The target is a gelsolin-like domain-containing protein from Candidatus Lokiarchaeota archaeon.

Target sequence: MTNEHQIIENEKKENILVFQLNAILEKFDEIDMTKSTLFSELLYHDLVLFFVDPKHKAVWIWKGRGATTRMKFLAAQLAPTIRDRYGIDYTIISVDDGEEPLDFKKCAGLA

Starting binder sequence: SEEAEELKKEIKEIRAYLREKIKKNPKLGERKVDTSLEILDAVADDVDELTPEDFEQLKKIVSELKELVKEIDEEN

Predicted complex (target, then binder):
Amino acid sequence: MTNEHQIIENEKKENILVFQLNAILEKFDEIDMTKSTLFSELLYHDLVLFFVDPKHKAVWIWKGRGATTRMKFLAAQLAPTIRDRYGIDYTIISVDDGEEPLDFKKCAGLA
Amino acid sequence: SEEAEELKKEIKEIRAYLREKIKKNPKLGERKVDTSLEILDAVADDVDELTPEDFEQLKKIVSELKELVKEIDEEN
Repeated sequence: MTNEHQIIENEKKENILVFQLNAILEKFDEIDMTKSTLFSELLYHDLVLFFVDPKHKAVWIWKGRGATTRMKFLAAQLAPTIRDRYGIDYTIISVDDGEEPLDFKKCAGLA
Repeated sequence: SEEAEELKKEIKEIRAYLREKIKKNPKLGERKVDTSLEILDAVADDVDELTPEDFEQLKKIVSELKELVKEIDEEN
């Protein structure tokens, strides 16, 4: 499972999706990336974002340092819905603003 | 409130217990348990910031995890 074909297939499936938590409406909304926004430019400190990352088979919950406890509570409850929609095998991983792991940084274009 | 402070204490205790047990037996970290622990992580220090409805839901989650702890203890 380490040959060139597997790597190429994974790269072809690297279609990262980003959702923003809407705490008022208690839902998530997809961010439209067709307008050339860099993922790293979305990381506002008062937001909670979900990154669906096929390369790492992860749903990252990025929690801005200004996110409220209610926002974090809602995000944790909504993340399984996002995961189930995009892959049963994906792992939900929380990421705190300023403590981002390397794999998330690669996902978000910070590394 | 006093109820919120007691729940905070219970959350911290359950989080520590389950994470230690999951390190030793990863099967305990199945999807629902992992999701529940993520929710507890999100609120651990600031339960007072939840709406009454969310607070009642948090109590239900904690109650379910207490039952899991009991089942783990009975297997030992």

Every structure and outcome here is a computational prediction, and none has been confirmed by experiment.

The first trial makes the substitution T35D in the binder's second helix, where the threonine rests against target P80. Predicted affinity increases greatly, and this design becomes the running best. D35 keeps the proline contact and adds a salt bridge to target R83, a charge pairing that neutral threonine cannot make. That bridge probably explains the gain, which comes even though binder E38 loses a salt bridge to target K63 and binder D46 loses a hydrogen bond to target T69.

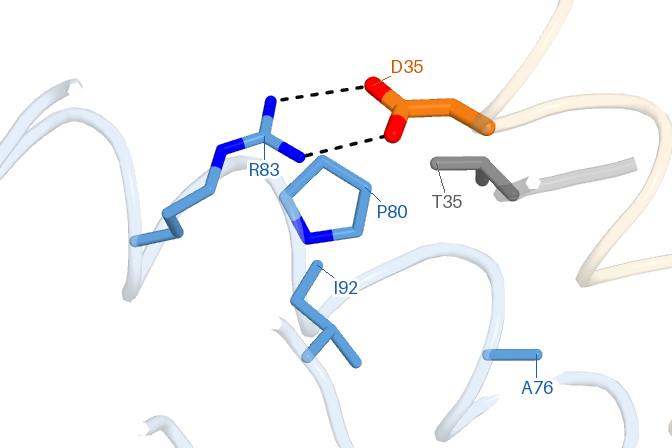
T35D is shown with target A76, P80, R83 and I92, with the old side chain in gray, the new one in orange and target residues in blue. Only one of the repeated predictions is pictured each time, with dashes for its possible hydrogen bonds; the text counts only contacts that most of the models share.

Trial 2 tries I39Y, one turn along the same helix, where the isoleucine nestles among target F73, A76 and Q77. The variant ranks far worse, so I39 stays. The model cannot place this binder reliably, which leaves no new contacts to interpret. A tyrosine ring may simply be too bulky for the space.

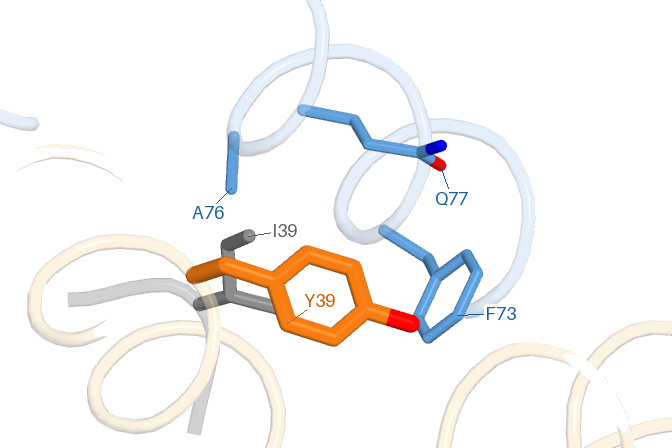
I39Y is shown with target F73, A76 and Q77.

Trial 3 combines D35E with A42Q. Binder D35 meets target P80 and R83, while A42 only grazes target K72 and A76. The pair is far inferior by the score and is dropped. Yet E35 keeps both of the aspartate's interactions, and Q42 lies against target K63 and K72, hydrogen bonding to K63. The contacts do not explain the loss, and this trial alone cannot assign it to either substitution.

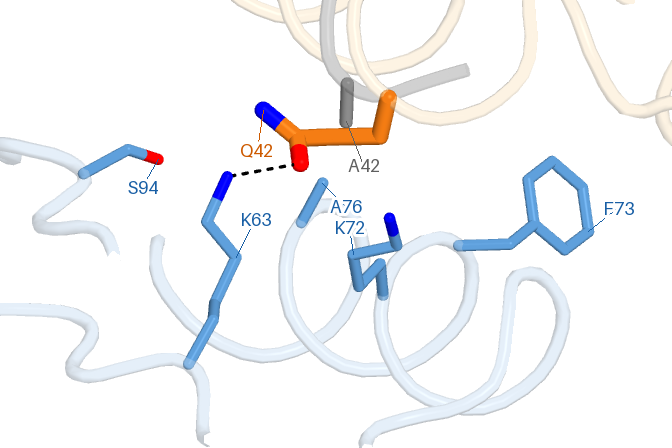
A42Q is shown with target K63, K72, F73, A76 and S94.

Trial 4 pairs R31K with D54L. Binder R31 forms a salt bridge with target D84, touches I88 and hydrogen bonds to its backbone, and lies against the like-charged R83. D54, in the binder's third helix, pairs with target R70 and touches F73. Predicted affinity is essentially unchanged, and neither substitution is kept. K31 preserves most of the arginine's interactions, while L54 trades the salt bridge for nonpolar contact with R70 and still touches F73. Elsewhere, binder D46 and E49 gain hydrogen bonds to target T69, but binder Q57 and I61 lose touch with F73, so gains and losses may cancel.

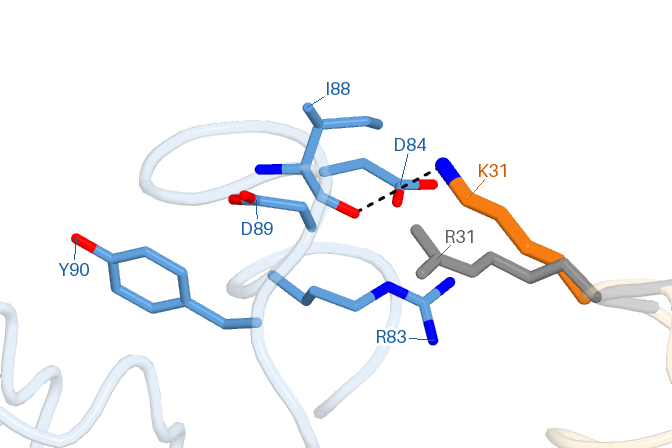
R31K is shown with target R83, D84, I88, D89 and Y90.

In trial 5, D35K accompanies E49Q. The aspartate is the partner of target R83, and E49, in the loop between the binder's second and third helices, touches and hydrogen bonds to target T69. Predicted affinity decreases sharply, leaving the running best in place. No dependable binding arrangement emerges. Lysine would put a positive charge beside R83, making it the likelier culprit, although E49Q could contribute.

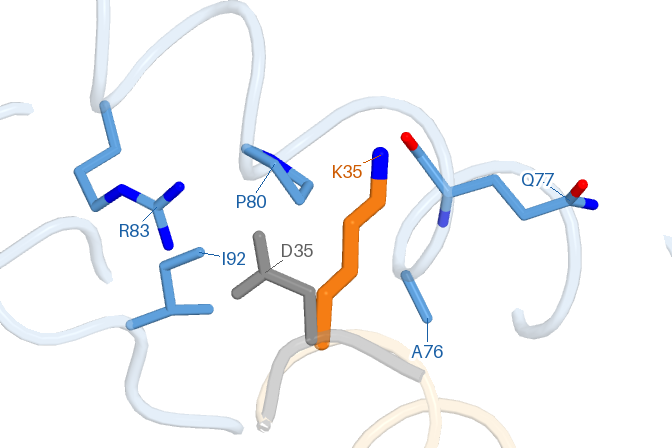
D35K, overlaid on the earlier design's pose, is shown with target A76, Q77, P80, R83 and I92.

Trial 6 tests D35E alone, again replacing the aspartate that contacts target P80 and R83. It ranks worse, and D35 remains. The glutamate makes the same contacts, and binder E49 even gains a hydrogen bond to the backbone of target T69. Charge alone therefore seems insufficient: the shorter aspartate may hold its carboxylate in place with less strain or less loss of flexibility. The steeper fall in trial 3 suggests that A42Q carried a cost of its own there.

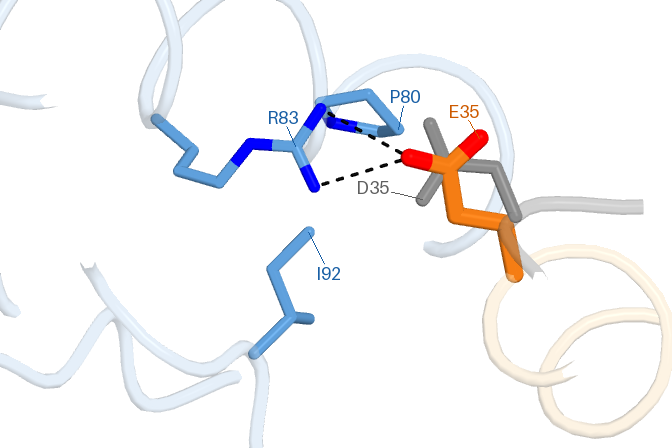
D35E is shown with target P80, R83 and I92.

Trial 7 introduces D48E and Q57K. The loop residue D48 has no consistent partner on the target, while Q57, in the third helix, leans on target F73. This design is superior by the score, and both substitutions enter the running best. E48 still makes no lasting contact, but K57 keeps F73 and reaches target E26 with a salt bridge. Lysine suits such a spot because its hydrocarbon stem can lie along a ring while its tip finds a polar partner. It is the more plausible source of the gain, though it is not tested alone.

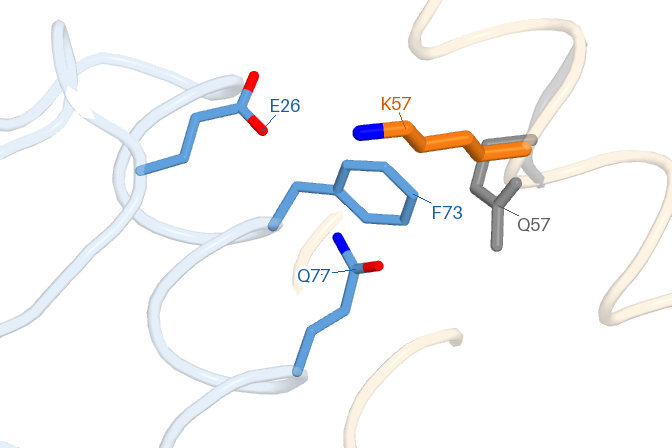
Q57K is shown with target E26, F73 and Q77.

Trial 8 makes L50I in the binder's loop, where the leucine touches target T69 and F73. Predicted affinity decreases, so the leucine is retained. I50 keeps T69 but loses F73. Isoleucine is the same size but branches closer to the backbone, which probably leaves it poorly shaped to reach the ring.

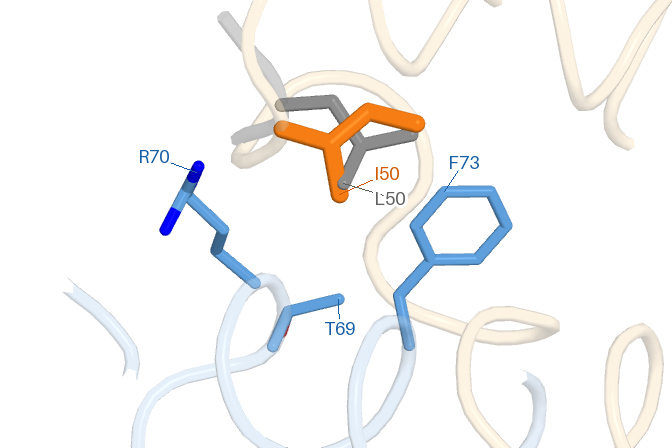
L50I is shown with target T69, R70 and F73.

Trial 9 applies the same exchange in the third helix with L58I, at another leucine that contacts target F73. The result is inferior by the score and is set aside. I58 still touches the ring, but binder L50 and I61 no longer do. These side chains seem to enclose F73 as a group, so reshaping one can displace its neighbors.

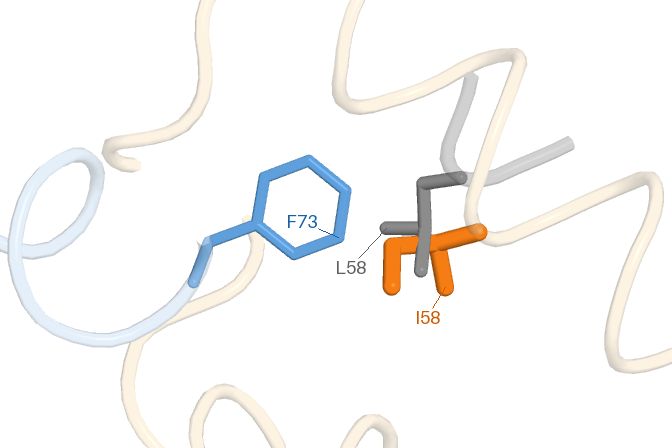
L58I is shown with target F73.

Trial 10 makes E38L in the second helix. In the running best, this glutamate only brushes target A76 and S94. The variant ranks better and is carried forward. L38 settles against target I61, A76 and I92, a nonpolar patch spanning helix and strands. The likely benefit is that leucine buries a greasy surface that a carboxylate matches poorly.

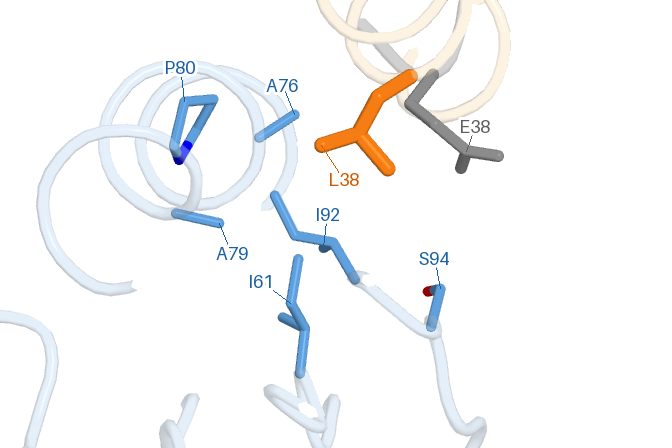
E38L is shown with target I61, A76, A79, P80, I92 and S94.

Trial 11 tries I39W at the isoleucine lying among target F73, A76 and Q77. A large decrease in predicted affinity follows, and I39 is kept. Tryptophan touches the same residues, but binder V43 loses contact with target T69. Taken with the tyrosine result, this suggests that a large ring crowds the site and disturbs how the helix sits.

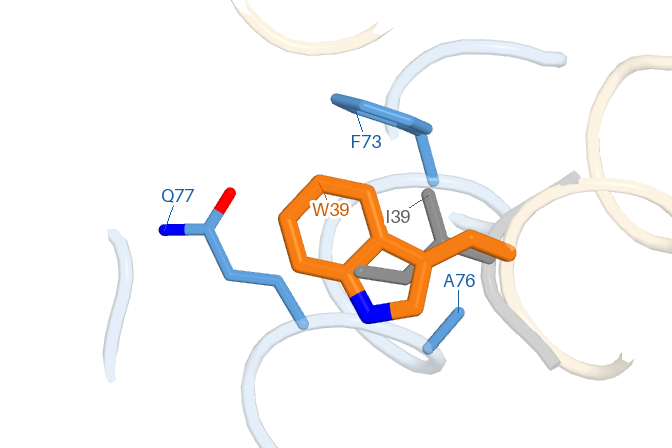
I39W is shown with target F73, A76 and Q77.

Trial 12 reverses a charge with R31E. The binder's arginine pairs with target D84 and hydrogen bonds to the backbone of I88, while lying close to the positive R83. The two designs rank about equally, so R31 stays. E31 forms a salt bridge with R83 but now sits near the negative D84, and the backbone bond is gone. With opposite charges side by side on the target, either sign probably buys one attraction and one repulsion.

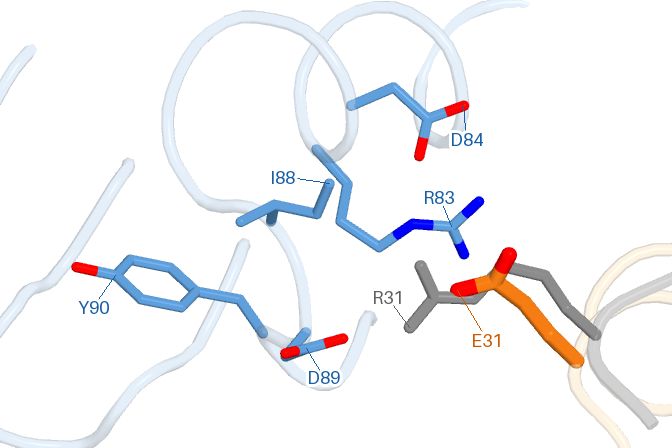
R31E is shown with target R83, D84, I88, D89 and Y90.

Trial 13 combines T51G in the loop with L65N in the third helix. Neither original residue is in regular contact with the target. Predicted affinity increases, and both substitutions join the running best. The new residues also stay off the interface. Elsewhere, binder L38 gains contact with target P80, binder V43 loses target T69, and binder D54 comes near the like-charged target E26. A small shift in the binder's shape or seating may be responsible, but these mixed changes give no clear explanation and single out neither substitution.

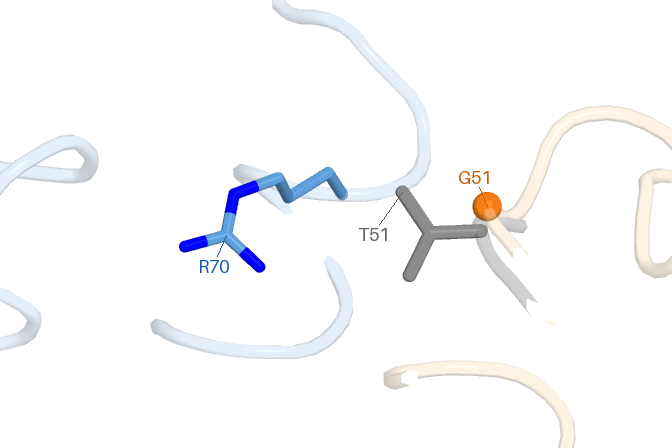
T51G is shown with target R70.

Trial 14 makes I39N and L58W. Both original residues touch target F73, and I39 also meets A76 and Q77. The design is far inferior by the score and is discarded. N39 loses F73 and barely reaches the other two, while W58 remains against the ring. Binder V43 regains target T69, but binder L38 loses target I61. A small polar residue at 39 probably leaves nonpolar surface uncovered, though the bulk of W58 may matter too.

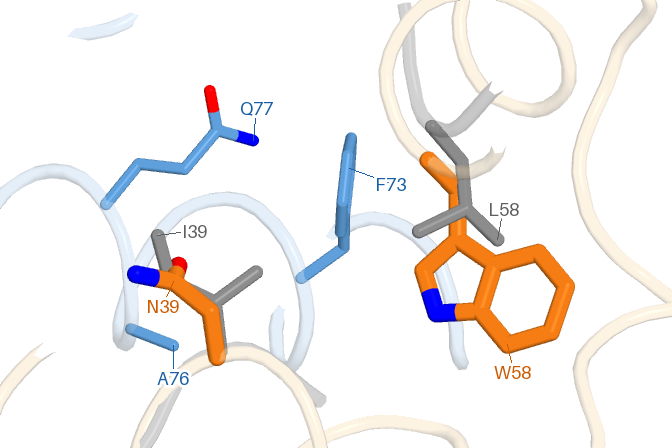
I39N and L58W are shown with target F73, A76 and Q77.

Trial 15 makes E49L, replacing the loop glutamate that touches and hydrogen bonds to target T69. Predicted affinity holds about level, and the running best keeps E49. Leucine loses the bond and only skims T69. That hydrogen bond thus appears to contribute little, perhaps because water competes for it.

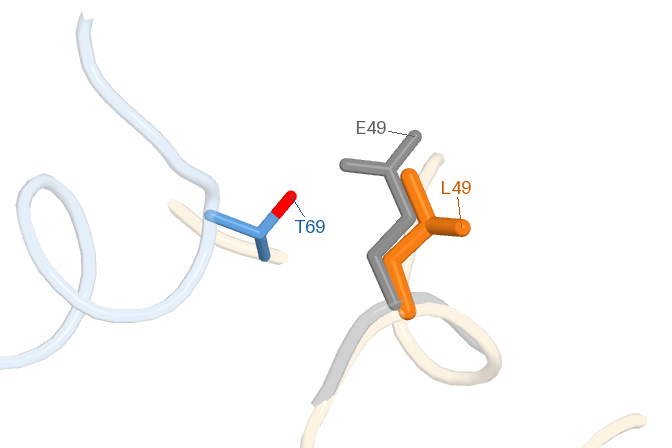
E49L is shown with target T69.

Trial 16 pairs K57Q with L58W. In the running best, K57 lies against target F73 and Q77 and hydrogen bonds to Q77, with its earlier bridge to E26 no longer evident. L58 touches F73. The variant ranks far worse, and neither substitution is adopted. Q57 and W58 both contact F73, but binder L50 loses T69 and F73, and binder I39 loses Q77. Binder D46 does gain a salt bridge to target K72. Tryptophan may be wedging the cluster around F73 apart, although both trials containing it also change another interface residue.

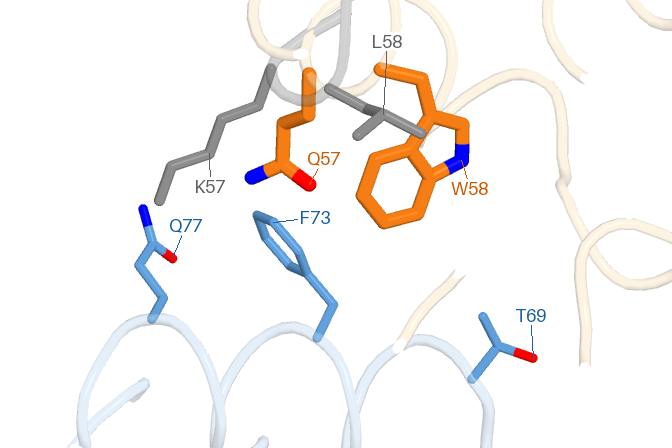
K57Q and L58W are shown with target T69, F73 and Q77.

The overall best design is the one from trial 13, carrying T35D, E38L, D48E, T51G, Q57K and L65N. It ranks far better than the starting binder, and its interface is predicted with confidence.

Final binder sequence: SEEAEELKKEIKEIRAYLREKIKKNPKLGERKVDDSLLILDAVADDVEELGPEDFEKLKKIVSENKELVKEIDEEN

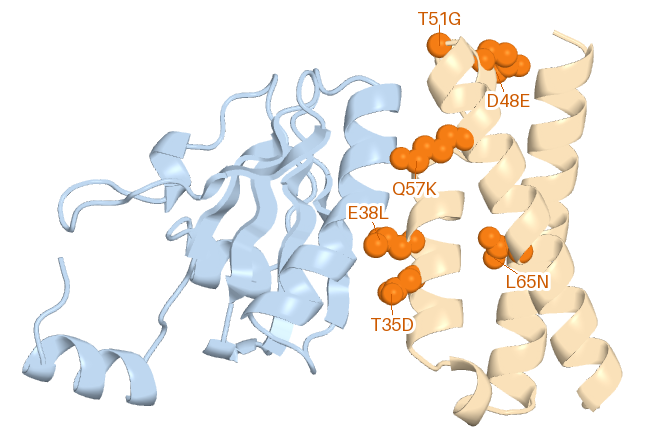
The whole final complex is shown with the target in pale blue, the binder in pale orange and the side chains that differ from the start as orange spheres.

The predictions favor a binder that surrounds target F73 with closely fitted aliphatic side chains, here binder I39, V43, L50, L58 and I61. They prefer isoleucine to large aromatics at 39, and leucine to isoleucine at 50 and 58. They also favor leucine at 38, covering target I61, A76, P80 and I92, and a short acidic residue, aspartate, at 35 opposite target R83. Lysine at 57, alongside target F73 and Q77, appears useful, though the evidence comes from paired substitutions. Positions 31 and 49 look tolerant, and 54 may be as well.

The predictions argue against tyrosine or tryptophan at 39 and glutamate at 35. Less certainly, since each came with another change, they disfavor lysine at 35, asparagine at 39, glutamine at 42 and tryptophan at 58.